# An antibody Fv against a Synechococcales L,D-transpeptidase

The target was an L,D-transpeptidase from Synechococcales, possibly a single domain of it: MSAPDAHASTQTSAGSQLVDTKQGVAVATPASDEAPGGRELVLDRRQRRLLVLENGQEIRRFPVAVGMPGWETPVGRFEVMELRTNPVWQHPANGRLIPPGPANPLGSRWIGFYRDCKGRRGFNGQEHLVVQGCVTAGFHGTPNRASVGQAVSHGCVRLYDEHVQALYNLVQLGTPVTVLP

The starting Fv, with heavy (H:) and light (L:) chains each numbered sequentially, was: VH: EVQLLESGGGVVQPGGSLRLSCAASGFTFSYVEMNWVRQAPGRGLEWVSAINSVRGLTYYADSVKGRFTISRDNSKNTLYLQMNSLRAEDTAVYYCAKNGDEDDEDGSLSSMAYWGQGTLVTVSS VL: DIVMTQSPLSLPVTPGEPASISCRSSQSLGGEEIHVEADWYLQKPGQSPQLLIYLTSNRASGVPDRFSGSGSGTDFTLKISRVEAEDVGVYYCMQNMVIPYTFGQGTRLEIK

Here is the predicted structure of the unmutated complex.
């Protein structure tokens, strides 16, 4: 069993602690199902591939690890909602922080696309309240290259570290993400 | 047990057409990417075309783009390659190949884990 | 297009000895370097190709552990620790990370 996935700010497997100070529920969905003349991501869980489409045409693909049975990567339409370079990882079981570096389970990049805070929301007119207990998913690197291509995570999508760096340069906040069944 | 059986090869004149079929069984056909790969006599492997399960996207090698059309009929578990405007350099054995999927013991979900026996296409005047 | 270049193209080997095949990816039109992963296929005489190694270093089901793959980025290697007579055939590296998918030229392994 692979190590549980965690995010520097918001990635969790069931029961993991969140460290994000200003995140609430997932961002608003774009009004259109199609990429508006732009780029989108499609995760094929069955083939364990991430496709990068531009105007409906594939321009790049990456092999990925996906969630294992019982811990499936969430299916649906999402968008990139968080981007971080060199994230800090928090161990979901004991809260221990691992700084950026070769031992960090997230590798060098985090691209968040899912956050479920179970209906709880942080809000005020000036700043967001911290919301704990959210479940998150995202694309990230891994020091464990053998896991890529397998269904072994707790819901996050792992890429080779050099691939997540390439992916990071291909996306932006709001990039549509479709996770297929 | 995964099985792939190509058919439809034969001898055709330059400028002619042929349609290849690949009958598939032993897996959920609609879930996986399918490929055509060819091998000219005495030569190496050349990827020709693919059709994936993601929005039915199709892909072609530059050498066949505009002349060949890949398609699939999921109700018949059959992959097709319509080959038009055939040229002498299209002479080859054509293989049908299936990527691995989550139900395979192979574990190769992004790679051509299963191959048919091939069907020979000869383009000759 | 990504070009996969194999070396050597012919590999005579004494039974029981190790063998090594190199594969390098490059861009045909001088674009930014793209890092791929390599598959390795074996085509035995008179047979269809068979997958040996996927994602550079993972053995396909049923492949003996004398076969190993390594490399990253643009340089990949297939090694056979002790060649056996059944290993005769043509070995192809391949990438499927960038459309169009491309094979190397093939390396013919023969027993000498």

Every structure and binding effect described here, however plausible, was predicted rather than measured.

## H:S110Y

The first variant put tyrosine in place of H:S110, a CDR-H3 residue that made a backbone hydrogen bond with R49 of the target. It was predicted to bind far better than the starting design and became the current lead.

H:Y110 hydrogen-bonded to the target's R48 backbone and lay against R48, R49, P63 and G149, while H:Y59 picked up a hydrogen bond to R61. In this background, the ring probably helped by covering surface that serine could not reach, with its hydroxyl still able to find a polar partner.

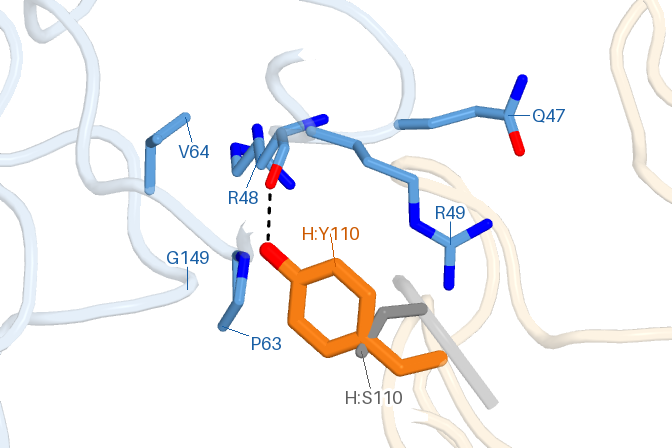
H:S110Y, with the old side chain in gray, the new one in orange and target residues, including R48, R49, P63 and G149, in blue. The close-ups each come from a single predicted structure, whose polar contacts are dashed; the text counts only contacts that most of the models share.

## L:E37T

In CDR-L1, L:E37 formed a salt bridge with the target's helical R145 and rested against Y160. Changing it to threonine was expected to leave affinity about the same, and the current lead stayed.

Threonine kept the Y160 contact but lost the bridge, and L:M97 gained a main-chain hydrogen bond with R61. The glutamate had started out close to the target's E162, so relief from that repulsion may have offset the lost attraction.

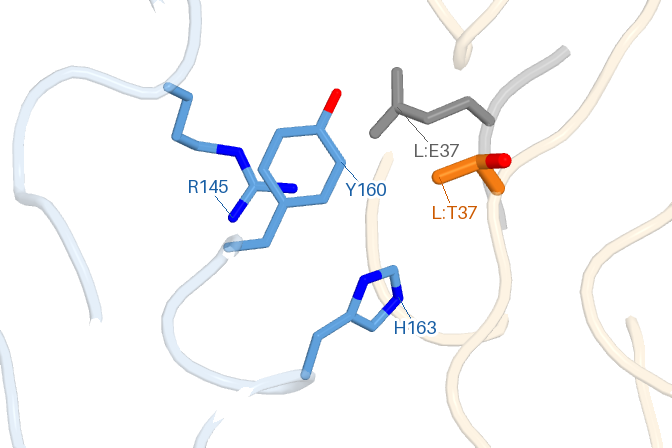
L:E37T beside target residues R145, Y160 and H163.

## H:N99D

H:N99 in CDR-H3, which only grazed the target's R49, was changed to aspartate. The change was computed to be unfavorable and was dropped.

The aspartate did form a salt bridge with R49, but the surrounding hydrogen bonds were rearranged. H:N52 and H:S53 lost theirs to Q47, and H:Y59 its bond to R61. Meanwhile the backbones of H:E33 and H:G100 engaged Q47, and H:Y110 reached the V64 backbone. The new ion pair apparently did not repay that disturbance and the cost of stripping water from a carboxylate.

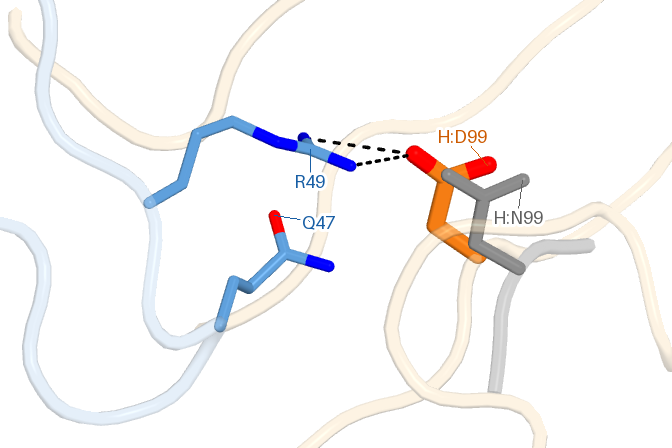
H:N99D with target residues Q47 and R49.

## H:Y31H and H:S53P

Both changes faced the target loop carrying R46 and Q47. H:Y31 in CDR-H1 leaned on R46, and H:S53 in CDR-H2 hydrogen-bonded to Q47. The variant was superior by the score, and both changes were carried forward in the current lead.

Histidine stayed against R46 and added a hydrogen bond, which an uncharged imidazole can accept from arginine. Proline traded the serine's bond for simple contact with Q47 and may have stiffened CDR-H2. Either change, or both, could have supplied the gain.

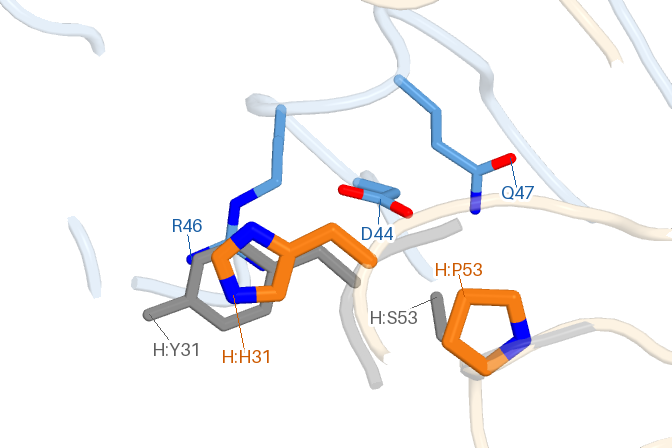
H:Y31H and H:S53P near target residues D44, R46 and Q47.

## H:Y59W and L:L55D

H:Y59 in CDR-H2 hydrogen-bonded to the target's E58 and R61 and lay along E58. L:L55 in CDR-L2 merely brushed V148 and Y160. With tryptophan and aspartate in their places, the Fv was predicted to bind far worse, and it was set aside.

No reliable complex emerged, so there were no new contacts to read. Tryptophan may have been too bulky for the tyrosine's site, or aspartate may have brought an unpartnered charge to a spot suited to leucine.

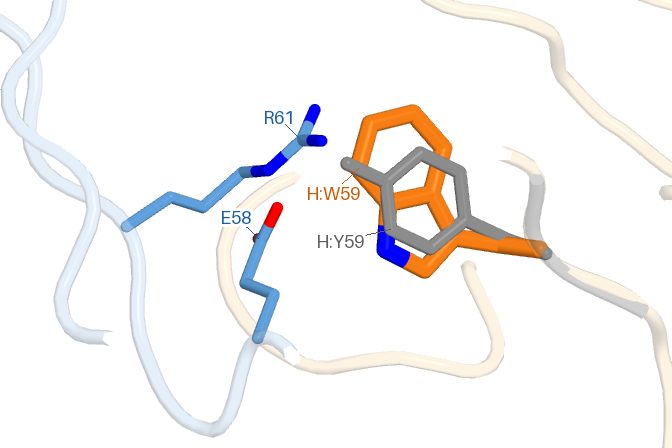
H:Y59W, laid onto the earlier design's pose, with target residues E58 and R61.

## H:S111G and L:Y101F

H:S111 in CDR-H3 had no persistent contact with the target, whereas L:Y101 in CDR-L3 both lay against the target's R61 and hydrogen-bonded to it. Changing them to glycine and phenylalanine was expected to enhance affinity, and this variant took over as the current lead.

The glycine made no lasting contact either, and phenylalanine stayed against R61 without the hydrogen bond. Elsewhere, the H:E33 backbone bonded to Q47, L:E37 reached H163 and L:L55 met P63, although H:Y110 came away from R49. The ring evidently sufficed at L:101, and glycine may have let CDR-H3 settle differently, but their contributions could not be separated.

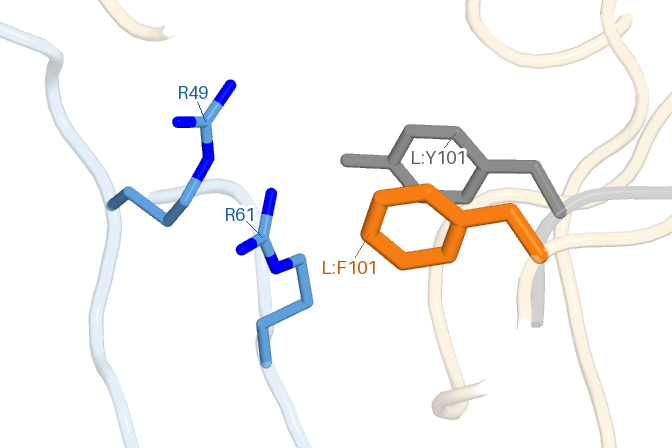
L:Y101F with target residues R49 and R61.

## H:L57K and H:Y110P

Lysine replaced H:L57, which sat in CDR-H2 at the fringe of the target's L51, L53 and G56. Proline replaced H:Y110, with its bond to the R48 backbone and its contacts with R48, P63 and G149. The pair was computed to be strongly unfavorable and was discarded.

The Fv could not be placed on the target with confidence. Proline restricts the backbone and lacks an amide hydrogen, so it may have distorted CDR-H3. The lysine, a charge next to a nonpolar patch, could also have been responsible.

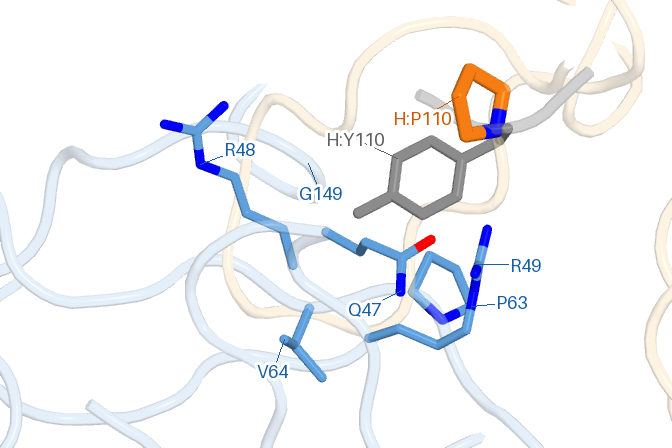
H:Y110P, laid onto the earlier design's pose, with target residues including R48, R49, P63 and G149.

## H:R55Y and L:N96Q

H:R55 in CDR-H2 formed a salt bridge with E40 on a target strand, and L:N96 in CDR-L3 was only just in reach of R61. The tyrosine and glutamine variant was about level by the score, so the current lead was kept.

Tyrosine settled against V42 and L53, and glutamine made only glancing contact with R49 and R61. L:M97 gained contact with F62, while H:E102 lost its salt bridge with R48. Nonpolar contact at H:55 plausibly made up for the missing ion pair with E40.

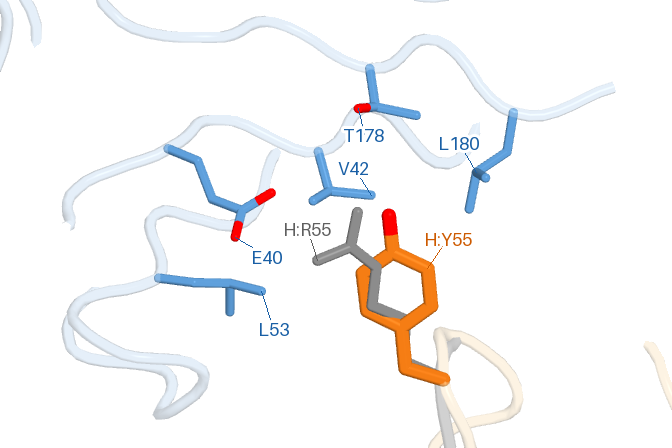
H:R55Y among target residues E40, V42, L53, T178 and L180.

## H:E33Y

This change fell on H:E33 in CDR-H1, which paired with the target's R61 through its carboxylate and with Q47 through its backbone. The variant was predicted to bind worse and went no further.

Tyrosine lay against R61 and hydrogen-bonded to it, but could not balance its charge. L:I99 gained contact with E58, while the L:M97 main-chain bond to R61, the H:E102 bridge to R48 and the L:E37 contact with H163 all disappeared. A compact acid seemed to suit this arginine better than another ring.

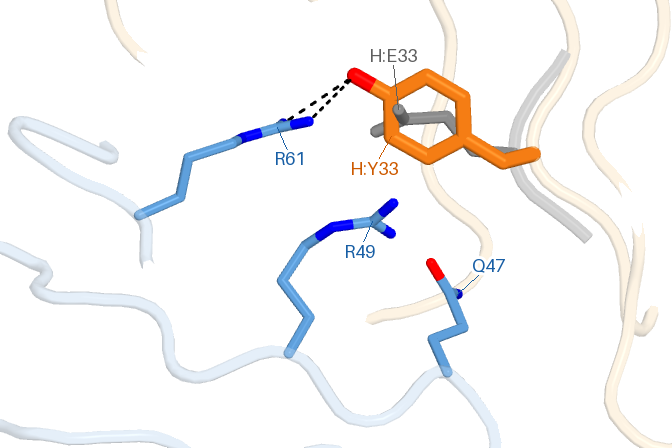
H:E33Y with target residues Q47, R49 and R61.

## H:E33L and L:M97E

Here H:E33, the partner of the target's R61 and Q47, became leucine. L:M97 in CDR-L3, which bonded main chain to main chain with R61 and rested on P63 and H163, became glutamate. Together they were expected to reduce affinity sharply, and neither was retained.

The prediction gave no trustworthy binding mode. Losing the acid at H:33 was a reasonable suspect, given the tyrosine result, but a carboxylate against P63 could also have been costly.

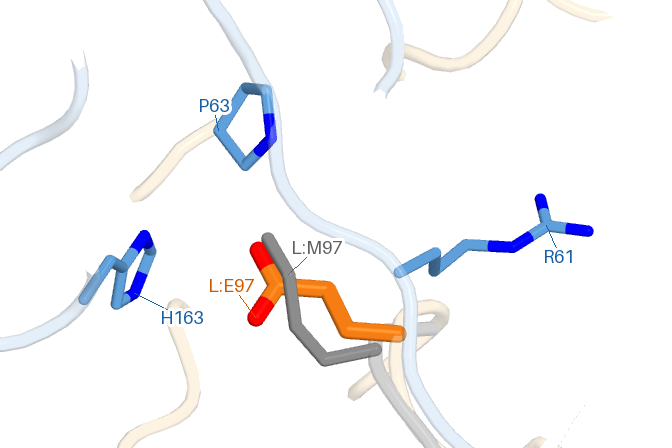
L:M97E, laid onto the earlier design's pose, with target residues R61, P63 and H163.

## H:L109M and L:M97L

H:L109 in CDR-H3 lay against the target's R48 and made a backbone hydrogen bond with R49, while L:M97 contacted R61, P63 and H163. Exchanging leucine and methionine at these sites was computed to be roughly neutral, leaving the current lead in place.

H:M109 retained only the R48 contact and L:L97 only the P63 contact. The H:E102 bridge to R48 and the L:E37 contact with H163 were also lost. Similar nonpolar side chains may have preserved what mattered, though the contacts did not explain why the losses cost so little.

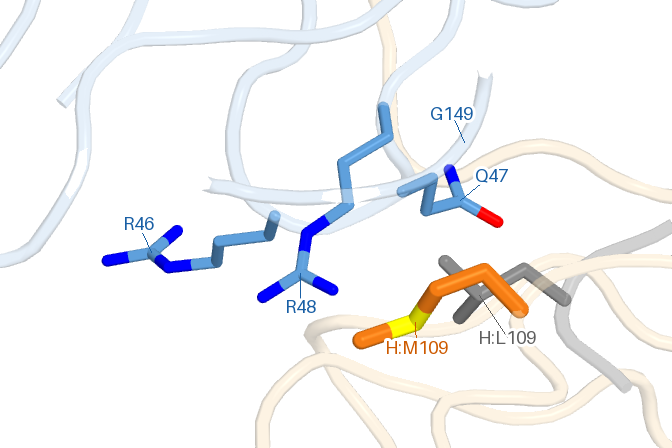
H:L109M with target residues R46, Q47, R48 and G149.

## H:Y59M and L:V98Q

Methionine replaced H:Y59, the hydrogen-bonding partner of the target's E58 and R61. Glutamine replaced L:V98 in CDR-L3, which skimmed I59 and R60. The variant was predicted to bind about as well as the current lead and did not displace it.

Both new side chains made only marginal contact, and H:E33 lost its backbone bond to Q47. However, H:L57 now met L53, H:Y110 met R49 and L:I99 met E58. These scattered gains may have compensated for the tyrosine's bonds.

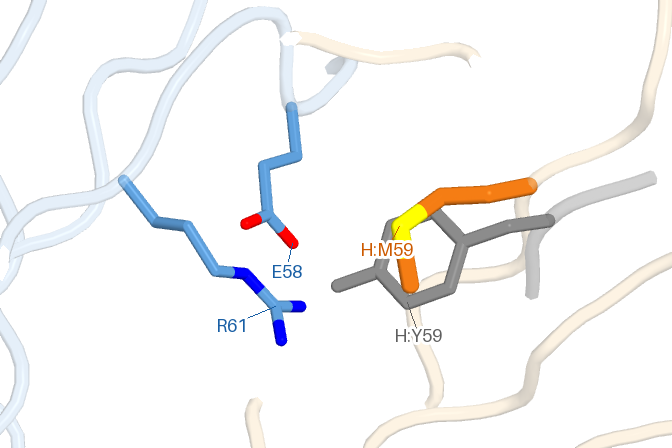
H:Y59M beside target residues E58 and R61.

## H:V54I and H:L109Y

H:V54 in CDR-H2 nestled against the target's D44, L51 and L180, and H:L109 contacted R48 and R49. Enlarging them to isoleucine and tyrosine gave a variant that was inferior by the score and was not kept.

Isoleucine reached the same residues as valine. Tyrosine kept the leucine's contacts and added a hydrogen bond to R48, but H:E102 lost its bridge to that arginine, and both L:E37 and L:M97 withdrew from H163. Extra bulk at either site may have shifted the Fv. Since the same losses accompanied H:L109M and L:M97L without penalty, they were an incomplete explanation.

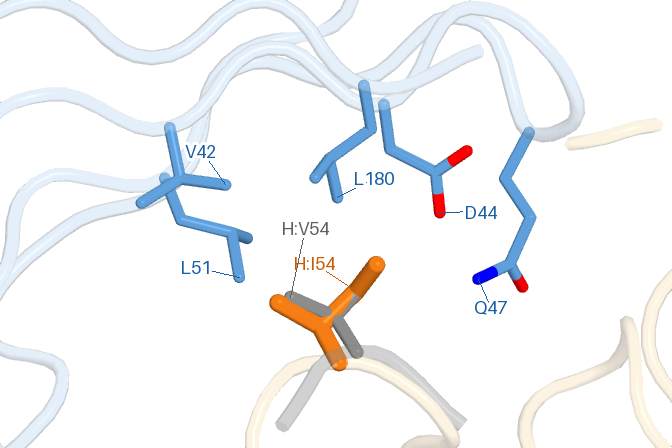
H:V54I among target residues V42, D44, Q47, L51 and L180.

## H:Y59F and H:N99Q

This variant removed the hydroxyl of H:Y59, which hydrogen-bonded to the target's E58 and R61, and lengthened H:N99 at the edge of R49. The changes were expected to reduce affinity, and the current lead stood.

Phenylalanine still lay along E58 but made neither bond, and glutamine remained peripheral to R49. L:I99 gained contact with E58, and H:E33 lost its bond to Q47. The missing hydroxyl may have mattered, but the methionine variant had managed without it. The result could equally have reflected a preference for asparagine at H:99, where aspartate had also been unfavorable.

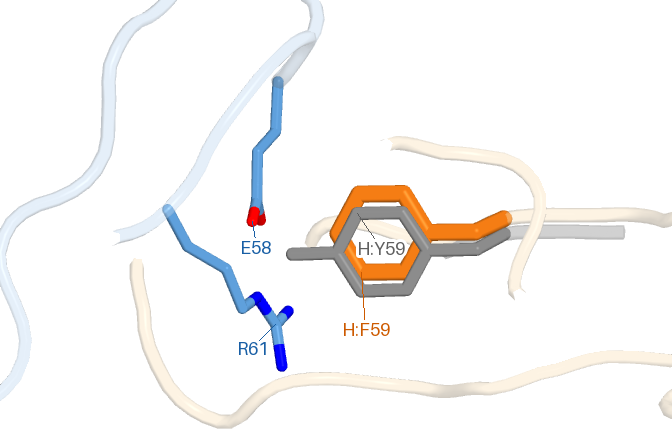
H:Y59F with target residues E58 and R61.

## H:Y110F and L:L55F

Phenylalanine replaced both H:Y110, which bonded to the target's R48 backbone and covered R48, P63 and G149, and L:L55, which also touched P63. The combination was computed to be unfavorable and was left behind.

Both rings kept the nonpolar contacts of their predecessors, but the bond to R48 was gone. A ring covering that backbone without offering it a partner may have been costly, or the larger residue at L:55 may have crowded P63.

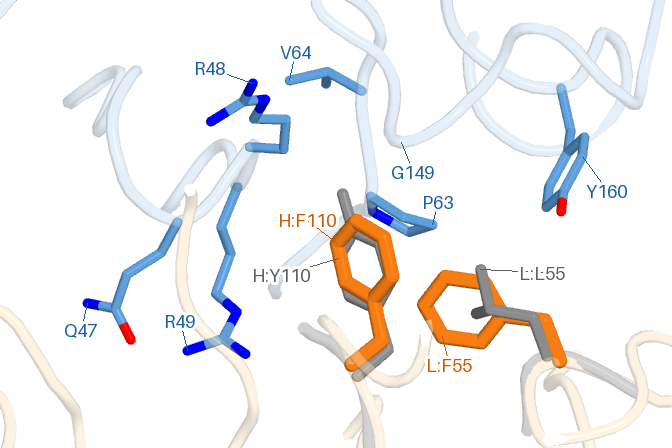
H:Y110F and L:L55F with target residues including R48, P63, G149 and Y160.

## H:Y110S

H:Y110 was returned to serine, removing the side chain that engaged the target's R48, P63 and G149. Predicted binding was essentially unchanged, and the current lead remained.

Serine made only faint contact with R49, and H:E102 lost its bridge to R48. The contacts did not explain why a change that had given such a large predicted gain could now be undone so cheaply. Perhaps the changes adopted since, including the neighboring H:S111G, had made the interface less dependent on the tyrosine.

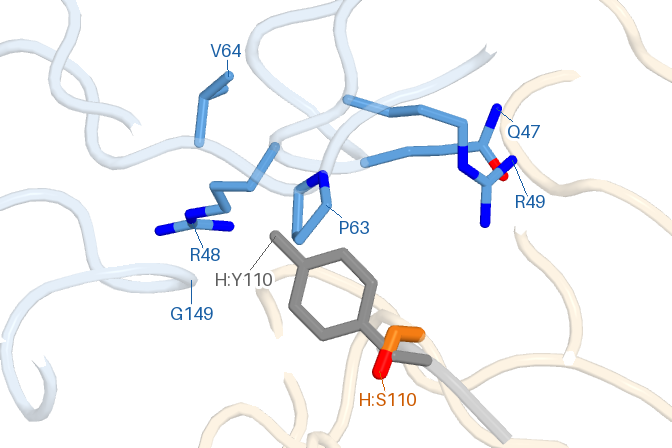
H:Y110S with target residues including R48, R49, P63 and G149.

## The final design

The best design carried H:Y31H, H:S53P, H:S110Y, H:S111G and L:Y101F. It was predicted to bind far better than the start, with a confidently modelled interface.

Its sequence was: VH: EVQLLESGGGVVQPGGSLRLSCAASGFTFSHVEMNWVRQAPGRGLEWVSAINPVRGLTYYADSVKGRFTISRDNSKNTLYLQMNSLRAEDTAVYYCAKNGDEDDEDGSLYGMAYWGQGTLVTVSS VL: DIVMTQSPLSLPVTPGEPASISCRSSQSLGGEEIHVEADWYLQKPGQSPQLLIYLTSNRASGVPDRFSGSGSGTDFTLKISRVEAEDVGVYYCMQNMVIPFTFGQGTRLEIK

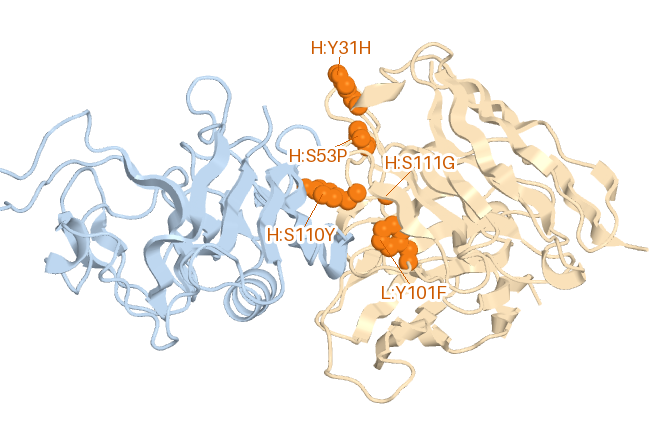
The whole final complex, with the target in pale blue, the binder in pale orange and the side chains that differ from the start as orange spheres.

## What this target wanted from a binder

The predictions favored a binder built around the target's R46 to R49 segment and the strand from E58 to P63. R61 was best served by an acid at H:33, with an aromatic ring at L:101 that needed no hydroxyl. Tyrosine at H:59 linked R61 to E58, although a variant with methionine there held level. Histidine at H:31 and proline at H:53, adopted together, suited the R46 and Q47 loop.

Moderately sized nonpolar side chains were favored at H:54 against L51 and L180, at H:109 against R48, and at L:55 and L:97 against P63. Tyrosine at H:110 gave the largest predicted gain, though serine did about as well once the other changes, including glycine at H:111, were in place. The salt bridges made by H:R55, H:E102 and L:E37 appeared negotiable.

The predictions argued against replacing H:E33 with tyrosine or adding an acid at H:99, even one that paired with R49. Evidence from paired changes also cautioned against proline or phenylalanine at H:110, extra bulk at H:54, H:59, H:109 or L:55, and charges in place of the nonpolar residues at H:57, L:55 and L:97.